The target was a DUF3757 domain-containing protein from an unclassified Pseudomonas.

Target sequence: MISQLTCLCFLAGAGITQVYAEESCPYPSSIKFVNGYFQATNGRTQWKSREVDLPDFANSFIGALFTPSNGKERENGLLDRCVYRMGNGKIVALQYDRPGQPTTMSLTSSLHWELAVDPLKLDVYVCLDSQPDNCAFTVEI

Starting minibinder sequence: MTAKERAKAYMKKVYKLVIDKGLSIDDVDPEIAKYFKNPEGDIKEEDIDDYFILLKKLEKEIEKQ

Computed backbone of the complex, before any changes:
């Protein structure tokens, strides 16, 4: 009967097709100023700035910062901020906005994430590329 | 050392690189230049990571020259 072959194909397909898509910092053009905050949704992630007095727009992407959960691990940490140049020339960071469960992120691009020593944290990874897509990661919710 | 002290130390390191390369402070990113012009000024802890990214970017640009 065709049903047994169909069941085997579905099991194999279901197990293989659950792949986490790569995520990145939001593109500047997707960032909106709403009720005193710069905000964006990018794939499965939501990003929000601190409160800002004046409306503006994000002009360009500056870079991103990833905080490892353990030592210098590229897996299971948190991409703390995506940093942008605004229209008025100031810089604004959008932080990952998680409304519930702890979220972990894992870096996927080895060429663009560099280990550095941050004054606030010791070991971090920085991505200084001008293209948000090159600051790639996966999210496990 | 505190995070603010480490941030000021990094700021001073990058400032020295700028001067040693003969670059004008006036041509550096205004958000960084304001701290170069007042090196004893306070850096808010909440801003350290944002300025770290800018400083790291400037440091790498100087190293290319």
């Amino acid at each position: 009967m065709i049903s047994q072959l169909t069941c085997l194909c579905f099991l194999a397909g279901a197990g293989i097709t659950q792949v986490y898509a790569e995520e990145s910092c939001p593109y500047p053009s997707s960032i909106k100023f709403v009720n005193g905050y710069f905000q964006a949704t990018n794939g499965r992630t939501q990003w929000k700035s601190r409160e800002v007095d004046l409306p503006d727009f994000a002009n360009s992407f500056i870079g991103a910062l990833f905080t490892p959960s353990n030592g210098k691990e590229r897996e299971n940490g948190l991409l703390d901020r995506c940093v942008y140049r605004m229209g008025n020339g100031k810089i604004v960071a959008l932080q990952y906005d998680r409304p519930g469960q702890p979220t972990t992120m894992s870096l996927t691009s080895s060429l663009h994430w560099e280990l550095a020593v941050d004054p606030l944290k010791l070991d971090v990874y920085v991505c200084l590329d001008s293209q948000p897509d090159n600051c790639a990661f996966t999210v496990e919710i | 050392m505190t995070a603010k002290e480490r941030a000021k130390a990094y700021m001073k390191k990058v400032y020295k690189l700028v001067i040693d390369k003969g670059l004008s402070i006036d041509d550096v990113d205004p958000e960084i230049a304001k701290y170069f012009k007042n090196p004893e000024g306070d850096i808010k802890e909440e801003d350290i990571d944002d300025y770290f990214i800018l400083l790291k970017k400037l440091e790498k640009e100087i190293e290319k020259q």

All structures were predicted, and every binding outcome was computed from their interfaces rather than measured.

## Variant 1

The binder bearing glutamate 45 to methionine and glutamate 46 to lysine was predicted to fall far below the starting design, the first incumbent. In the binder's third helix, Glu45 had rested against target Leu120, and Glu46 had formed a salt bridge with target Arg50. The variant could not be placed reliably. Lysine may have been repelled by that arginine, although the substitutions were not separated.

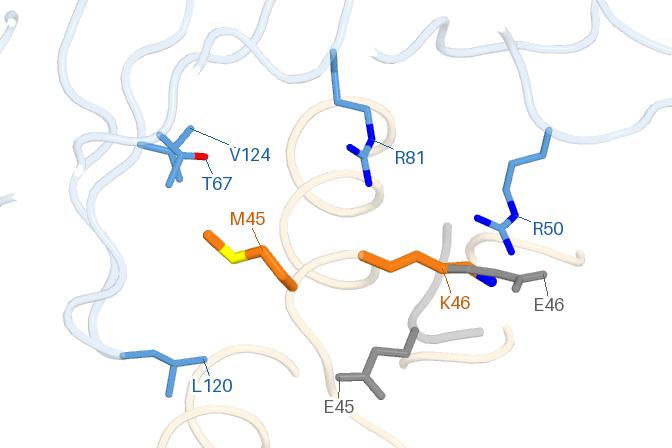
Substitutions glutamate 45 to methionine and glutamate 46 to lysine near target Arg50 and Leu120, with old side chains gray, new ones orange and target residues blue. These views use one predicted model apiece and draw its polar contacts as dashes; the text goes by what most predictions agree on, which may be fewer bonds.

## Variant 2

For predicted binding, glutamate 46 to proline with lysine 60 to alanine was severely detrimental. No dependable binding arrangement emerged. The pair removed salt bridges to target Arg50 and Glu114, and proline, lacking a backbone amide hydrogen, may also have disturbed the third helix.

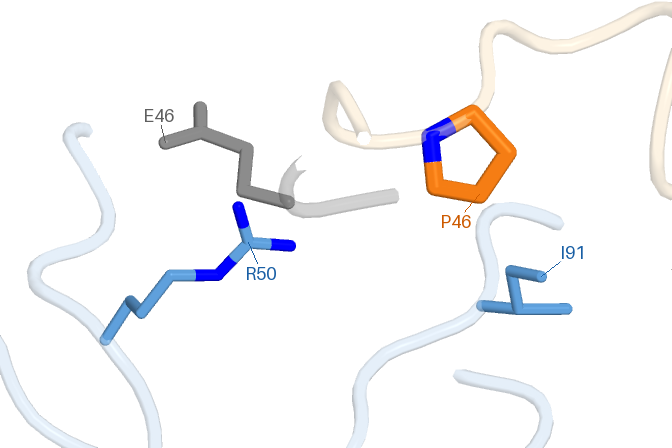
Glutamate 46 to proline, overlaid on the earlier pose, with target Arg50 and Ile91.

## Variant 3

After arginine 6 to valine and aspartate 47 to glutamate, computed affinity was roughly maintained, and the incumbent stayed. In the first helix, valine kept the packing against target Pro119 but lost arginine's hydrogen bond to its backbone. Glu47 did not preserve aspartate's salt bridge to target Arg50. Neither polar link appeared essential.

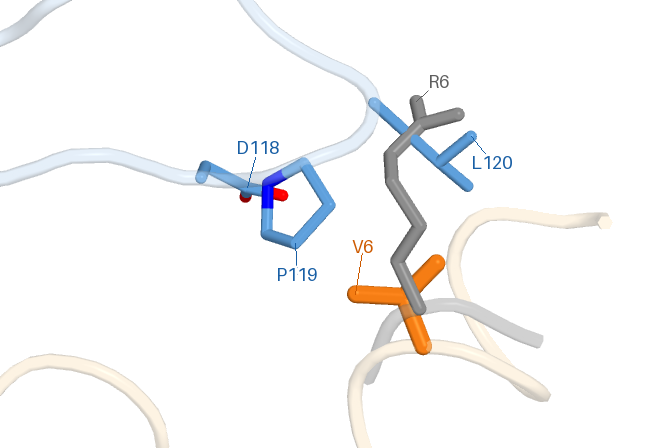
Arginine 6 to valine beside target Asp118, Pro119 and Leu120.

## Variant 4

Aspartate 29 to asparagine with isoleucine 53 to glutamine greatly weakened predicted binding. Asp29, in a binder loop, had paired with target Arg85, while Ile53 had lain on the target's strand residues Ala64, Leu65 and Val83. The variant's position was uncertain. Losing the charge pair, putting an amide on a nonpolar patch, or both could have been responsible.

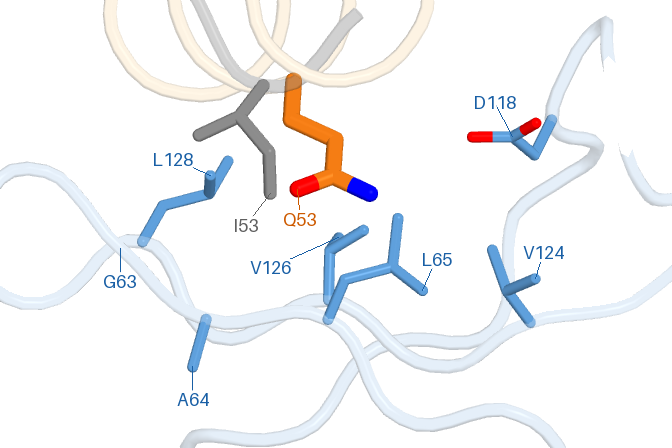
Isoleucine 53 to glutamine, overlaid on the earlier pose, near target Gly63, Ala64 and Leu65.

## Variant 5

With glutamate 45 to aspartate and aspartate 49 to threonine, the binder's modelled hold was essentially unchanged, and the incumbent remained. The shorter Asp45 no longer reached target Leu120. Thr49 still touched target Arg81, giving up a salt bridge there and contact with target Leu65, but escaping the like charge of target Asp118. These effects may have cancelled.

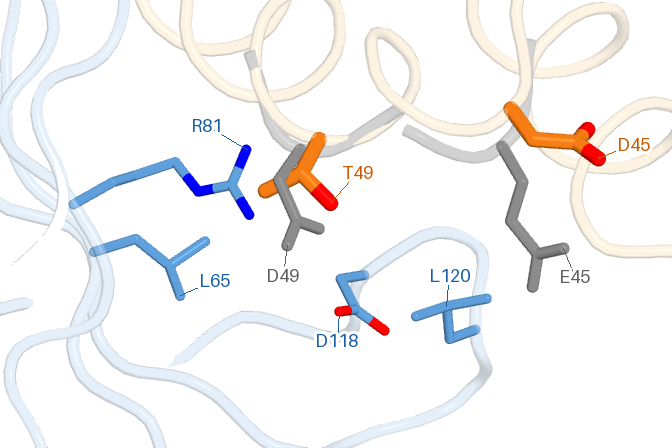
Aspartate 49 to threonine and glutamate 45 to aspartate, with target Leu65, Arg81, Asp118 and Leu120.

## Variant 6

The binder carrying glutamate 31 to alanine and tyrosine 51 to isoleucine was predicted to underperform the incumbent badly. Glu31, in the second helix, had leaned on target Lys90, and Tyr51 on target Ile91. Smaller side chains may have left this strand poorly covered, but no trustworthy complex was available to show it.

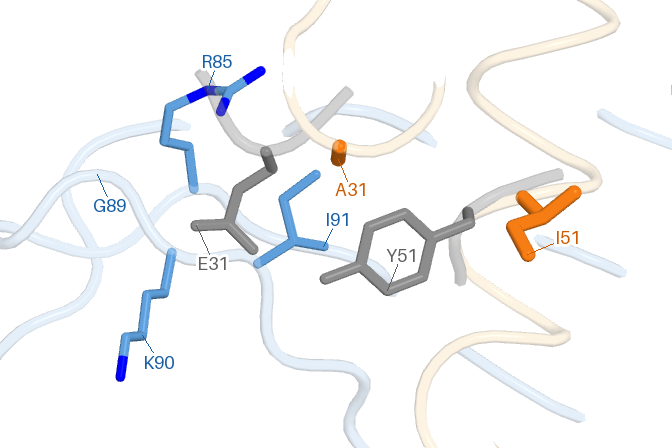
Glutamate 31 to alanine and tyrosine 51 to isoleucine near target Lys90 and Ile91.

## Variant 7

In terms of predicted binding, alanine 3 to leucine with aspartate 50 to tyrosine was neutral, and was not retained. Leu3 lost alanine's contact with target Leu120. Tyr50 exchanged a salt bridge to target Arg81 for packing on target Ile62 and Ile91 and a hydrogen bond to target Arg85. The binder shifted: its Arg6 and Ala7 left target Pro119, while its Met1 and Tyr10 reached target Leu120 and Asp118, respectively. One set of contacts apparently substituted for another.

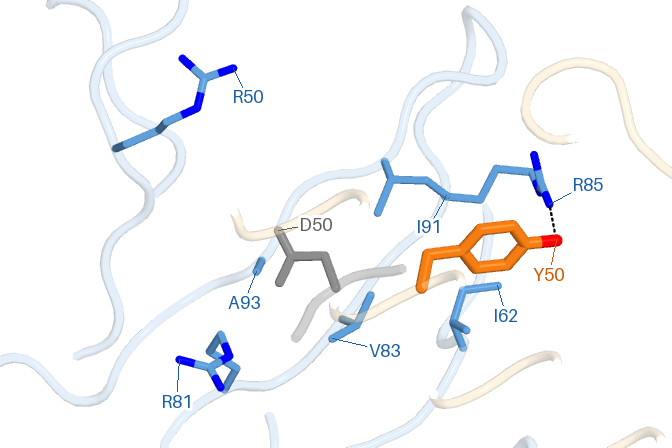
Aspartate 50 to tyrosine among target Ile62, Arg81, Arg85 and Ile91.

## Variant 8

Following glutamate 45 to aspartate and lysine 57 to isoleucine, computed affinity dropped sharply. The binder found no well-defined placement. Lys57 had hydrogen-bonded to the backbone of target Ile62 and Leu128, which an isoleucine side chain cannot do. Since Asp45 had been tolerated in variant 5, losing the lysine was the likelier cause.

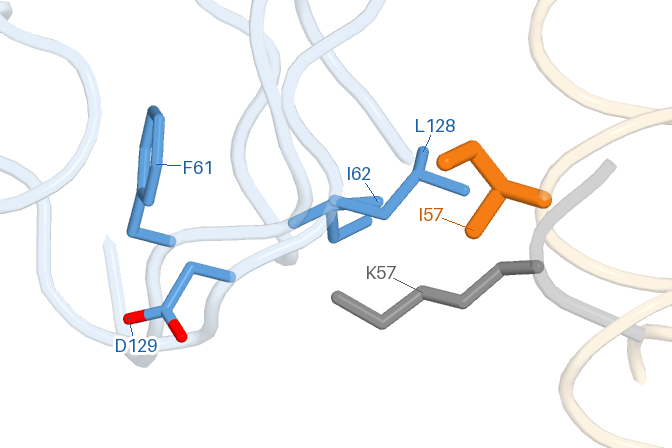
Lysine 57 to isoleucine, overlaid on the earlier pose, near target Ile62 and Leu128.

## Variant 9

Arginine 6 to lysine with aspartate 50 to histidine weakened modelled binding drastically. The original residues had engaged target Pro119 and Arg81, respectively, and the new contacts could not be established. Both positions had tolerated other replacements, so the lost bonds alone did not explain the result.

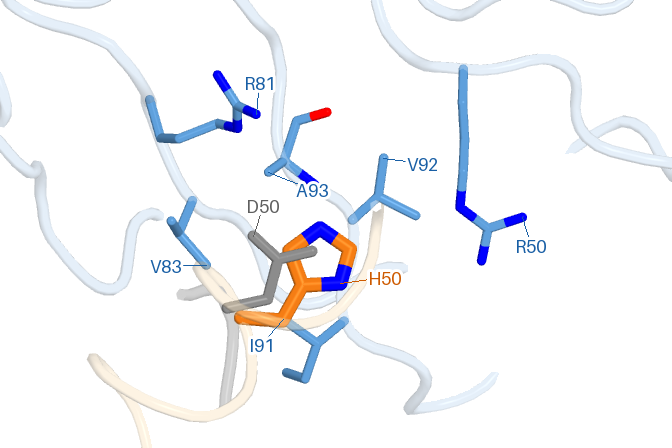
Aspartate 50 to histidine near target Arg81, Val83 and Ile91.

## Variant 10

In the variant with aspartate 49 to isoleucine and aspartate 50 to asparagine, the predicted hold was stronger, and it became the incumbent. Both aspartates had formed salt bridges with target Arg81. Now Ile49 packed against target Arg81, Asp118 and Leu120, while Asn50 hydrogen-bonded to the arginine. Added nonpolar contact and relief of repulsion from Asp118, with a polar link preserved, plausibly helped, though neither substitution was tested alone.

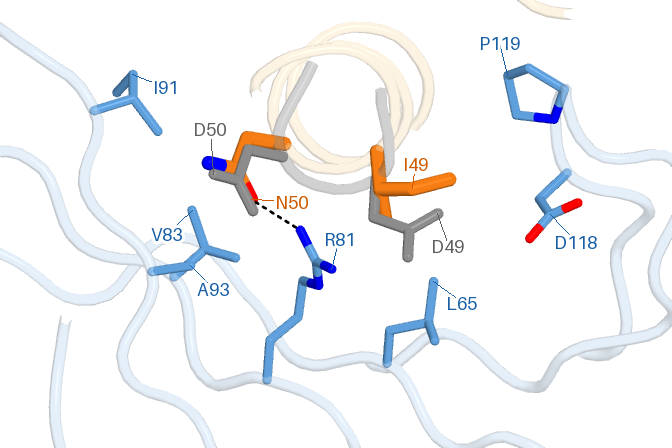
Aspartate 49 to isoleucine and aspartate 50 to asparagine, with target Leu65, Arg81 and Asp118.

## Variant 11

The binder bearing alanine 7 to leucine and glutamate 46 to glutamine outperformed the incumbent in prediction and replaced it. Leu7 offered a larger nonpolar side chain to target Pro119, which binder Ala3 now also touched. Gln46 stayed against target Arg50 without the salt bridge. Closer packing around the proline may have supplied the gain, but credit belonged to the pair.

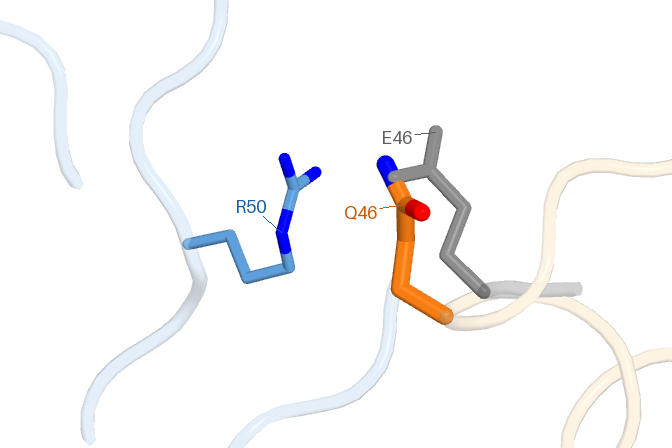
Glutamate 46 to glutamine beside target Arg50.

## Variant 12

As far as modelled binding went, glutamate 31 to tyrosine with isoleucine 48 to leucine was detrimental. In the incumbent, Glu31 formed a salt bridge with target Lys90; tyrosine instead lay against target Arg85, Asn88 and Gly89. Leu48 lost isoleucine's contact with target Pro119. The new aromatic packing apparently did not repay these losses.

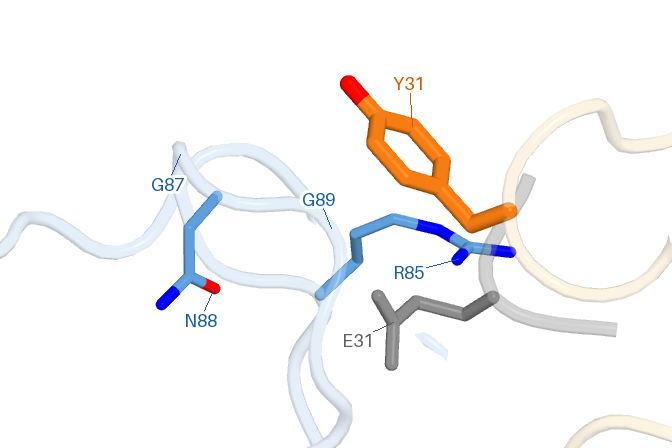
Glutamate 31 to tyrosine, with the earlier binder overlaid on the new pose, near target Arg85, Asn88 and Gly89.

## Variant 13

After lysine 56 to tyrosine and lysine 60 to asparagine, predicted affinity fell far below the incumbent's. Lys56 had rested on target Leu128, and Lys60 had paired with target Glu114. No credible pose was found. As in variant 2, removing Lys60 accompanied a large loss, suggesting that its charge mattered without isolating it.

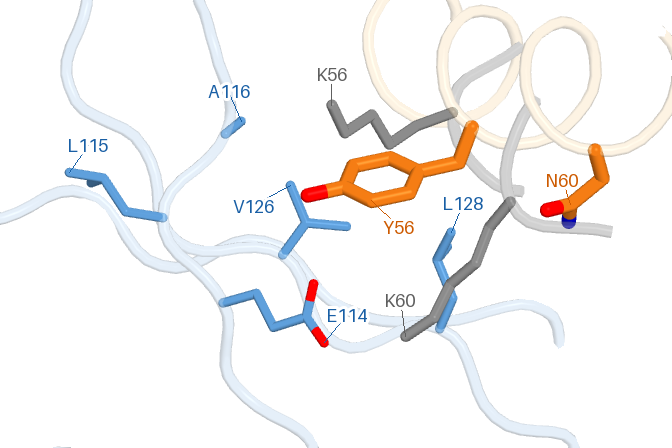
Lysine 56 to tyrosine and lysine 60 to asparagine near target Glu114 and Leu128.

## Variant 14

Alanine 3 to isoleucine with glutamine 46 to tryptophan weakened computed binding. Trp46 extended the contact with target Arg50 to Arg81 and Gln95, and its backbone hydrogen-bonded to Arg81. Ile3, however, moved from target Pro119 and Leu120 to Leu122, and binder Arg6 and Leu7 lost the proline. Displacement of the first helix may have outweighed the tryptophan's contacts.

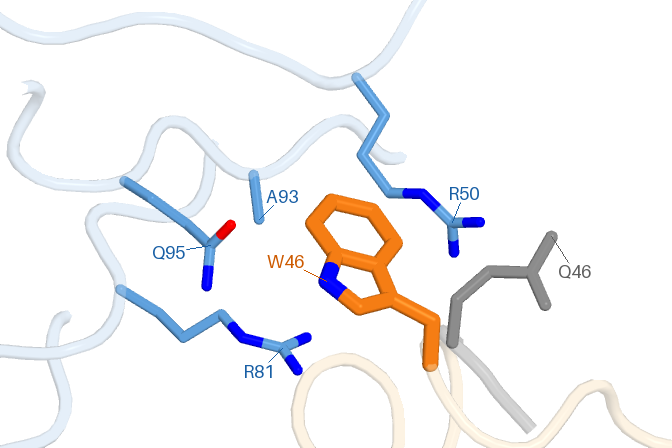
Glutamine 46 to tryptophan among target Arg50, Arg81 and Gln95.

## Variant 15

With glutamine 46 to aspartate and isoleucine 49 to aspartate, the predicted hold was about the same, leaving the incumbent in place. Asp46 gained a salt bridge to target Arg50 and a backbone hydrogen bond to target Arg81. Asp49 traded contact with target Leu120 for Leu65 and again faced the negative charge of target Asp118. Gains and losses may have balanced.

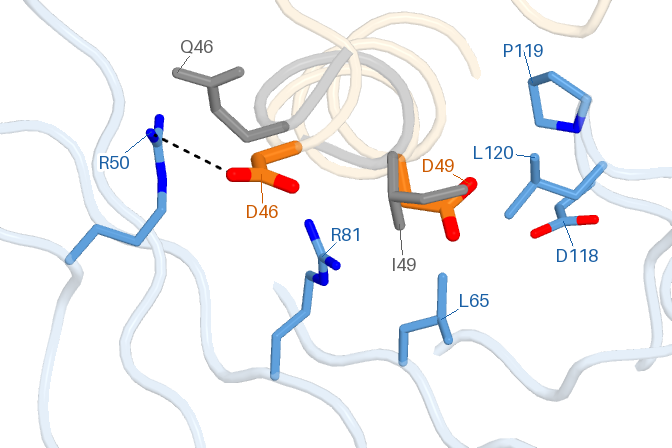
Isoleucine 49 to aspartate and glutamine 46 to aspartate, with target Arg50, Arg81 and Asp118.

## Variant 16

The binder carrying arginine 6 to lysine and lysine 34 to leucine was predicted to trail the incumbent by a wide margin. Its placement was unreliable. Arg6 had engaged target Pro119 and Lys121, while replacing Lys34, in the second helix, removed a like charge near target Lys90. Lys6 had now accompanied two large losses, yet valine had been tolerated there, and the contacts did not explain the difference.

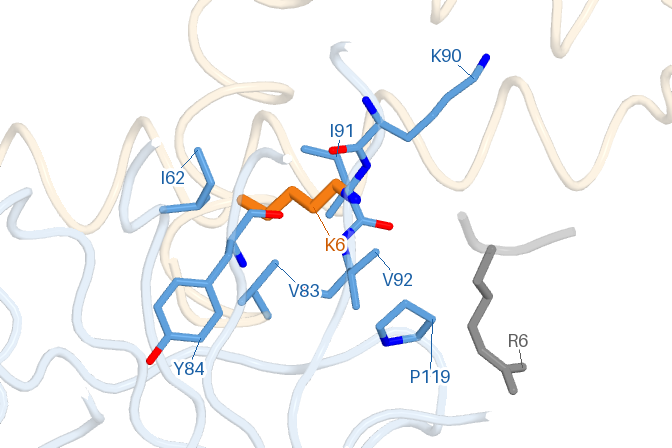
Arginine 6 to lysine, overlaid on the earlier pose, with target residues including Ile62, Ile91 and Pro119.

## Variant 17

For predicted binding, aspartate 29 to asparagine with lysine 34 to proline was detrimental. Asn29 only grazed target Arg85, aspartate's former salt-bridge partner. Pro34 made no lasting target contact, and binder Glu31 lost its bridge to target Lys90. Losing both charge pairs probably outweighed any relief of repulsion. Asn29 still allowed a pose here, hinting that Gln53 had contributed to the larger loss in variant 4.

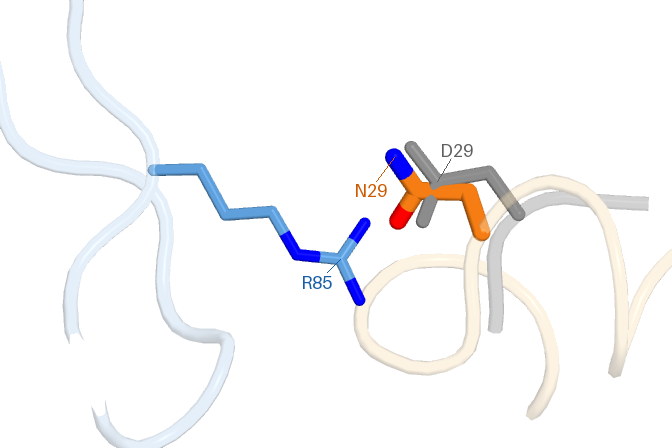
Aspartate 29 to asparagine beside target Arg85.

## Variant 18

Following glutamine 46 to glutamate and isoleucine 53 to valine, computed affinity was maintained, and the incumbent stayed. Glu46 touched target Arg50, as glutamine had, without a salt bridge. Val53 kept target Leu65 and exchanged Arg81 for Gly63 and Val83. A smaller nonpolar side chain seemed sufficient for this patch.

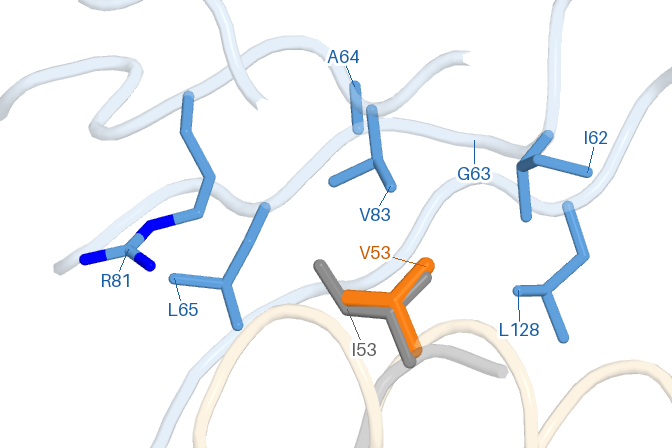
Isoleucine 53 to valine near target Gly63, Leu65 and Val83.

## What the predictions favored

Variant 11 was the best design overall, carrying Leu7, Gln46, Ile49 and Asn50. Its interface was modelled with confidence, and its predicted binding far exceeded that of the starting design.

Final sequence: MTAKERLKAYMKKVYKLVIDKGLSIDDVDPEIAKYFKNPEGDIKEQDIINYFILLKKLEKEIEKQ

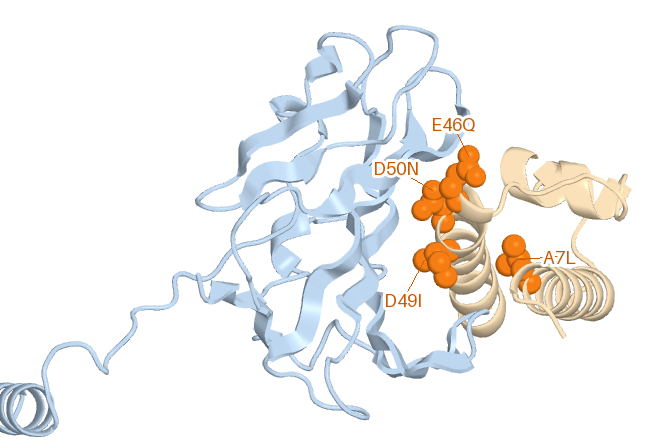
The final complex, with the target pale blue, the binder pale orange and side chains that differ from the start as orange spheres.

The predictions favored nonpolar packing on the target's strands and its Pro119 loop. Binder Phe52, Ile53 and Leu54 covered the strands around target Ile62, Leu65, Ile91 and Val117, with valine also tolerated at position 53. Binder Ala3, Arg6, Leu7 and Ile48 gathered around target Pro119. Near target Arg81, nonpolar Ile49 with neutral, hydrogen-bonding Asn50 was preferred to two aspartates. Binder position 46 accepted glutamine or an acid opposite target Arg50.

Around this core, the favored designs kept binder Asp29 and Glu31 opposite target Arg85 and Lys90, binder Lys60 opposite target Glu114, and binder Lys57 bonded to the target backbone. Because substitutions came in pairs, individual warnings remained inferences. The predictions argued against removing those polar anchors, placing glutamine at binder position 53, lysine at 6, or lysine or proline at 46, and adding bulk that drew the first helix off target Pro119.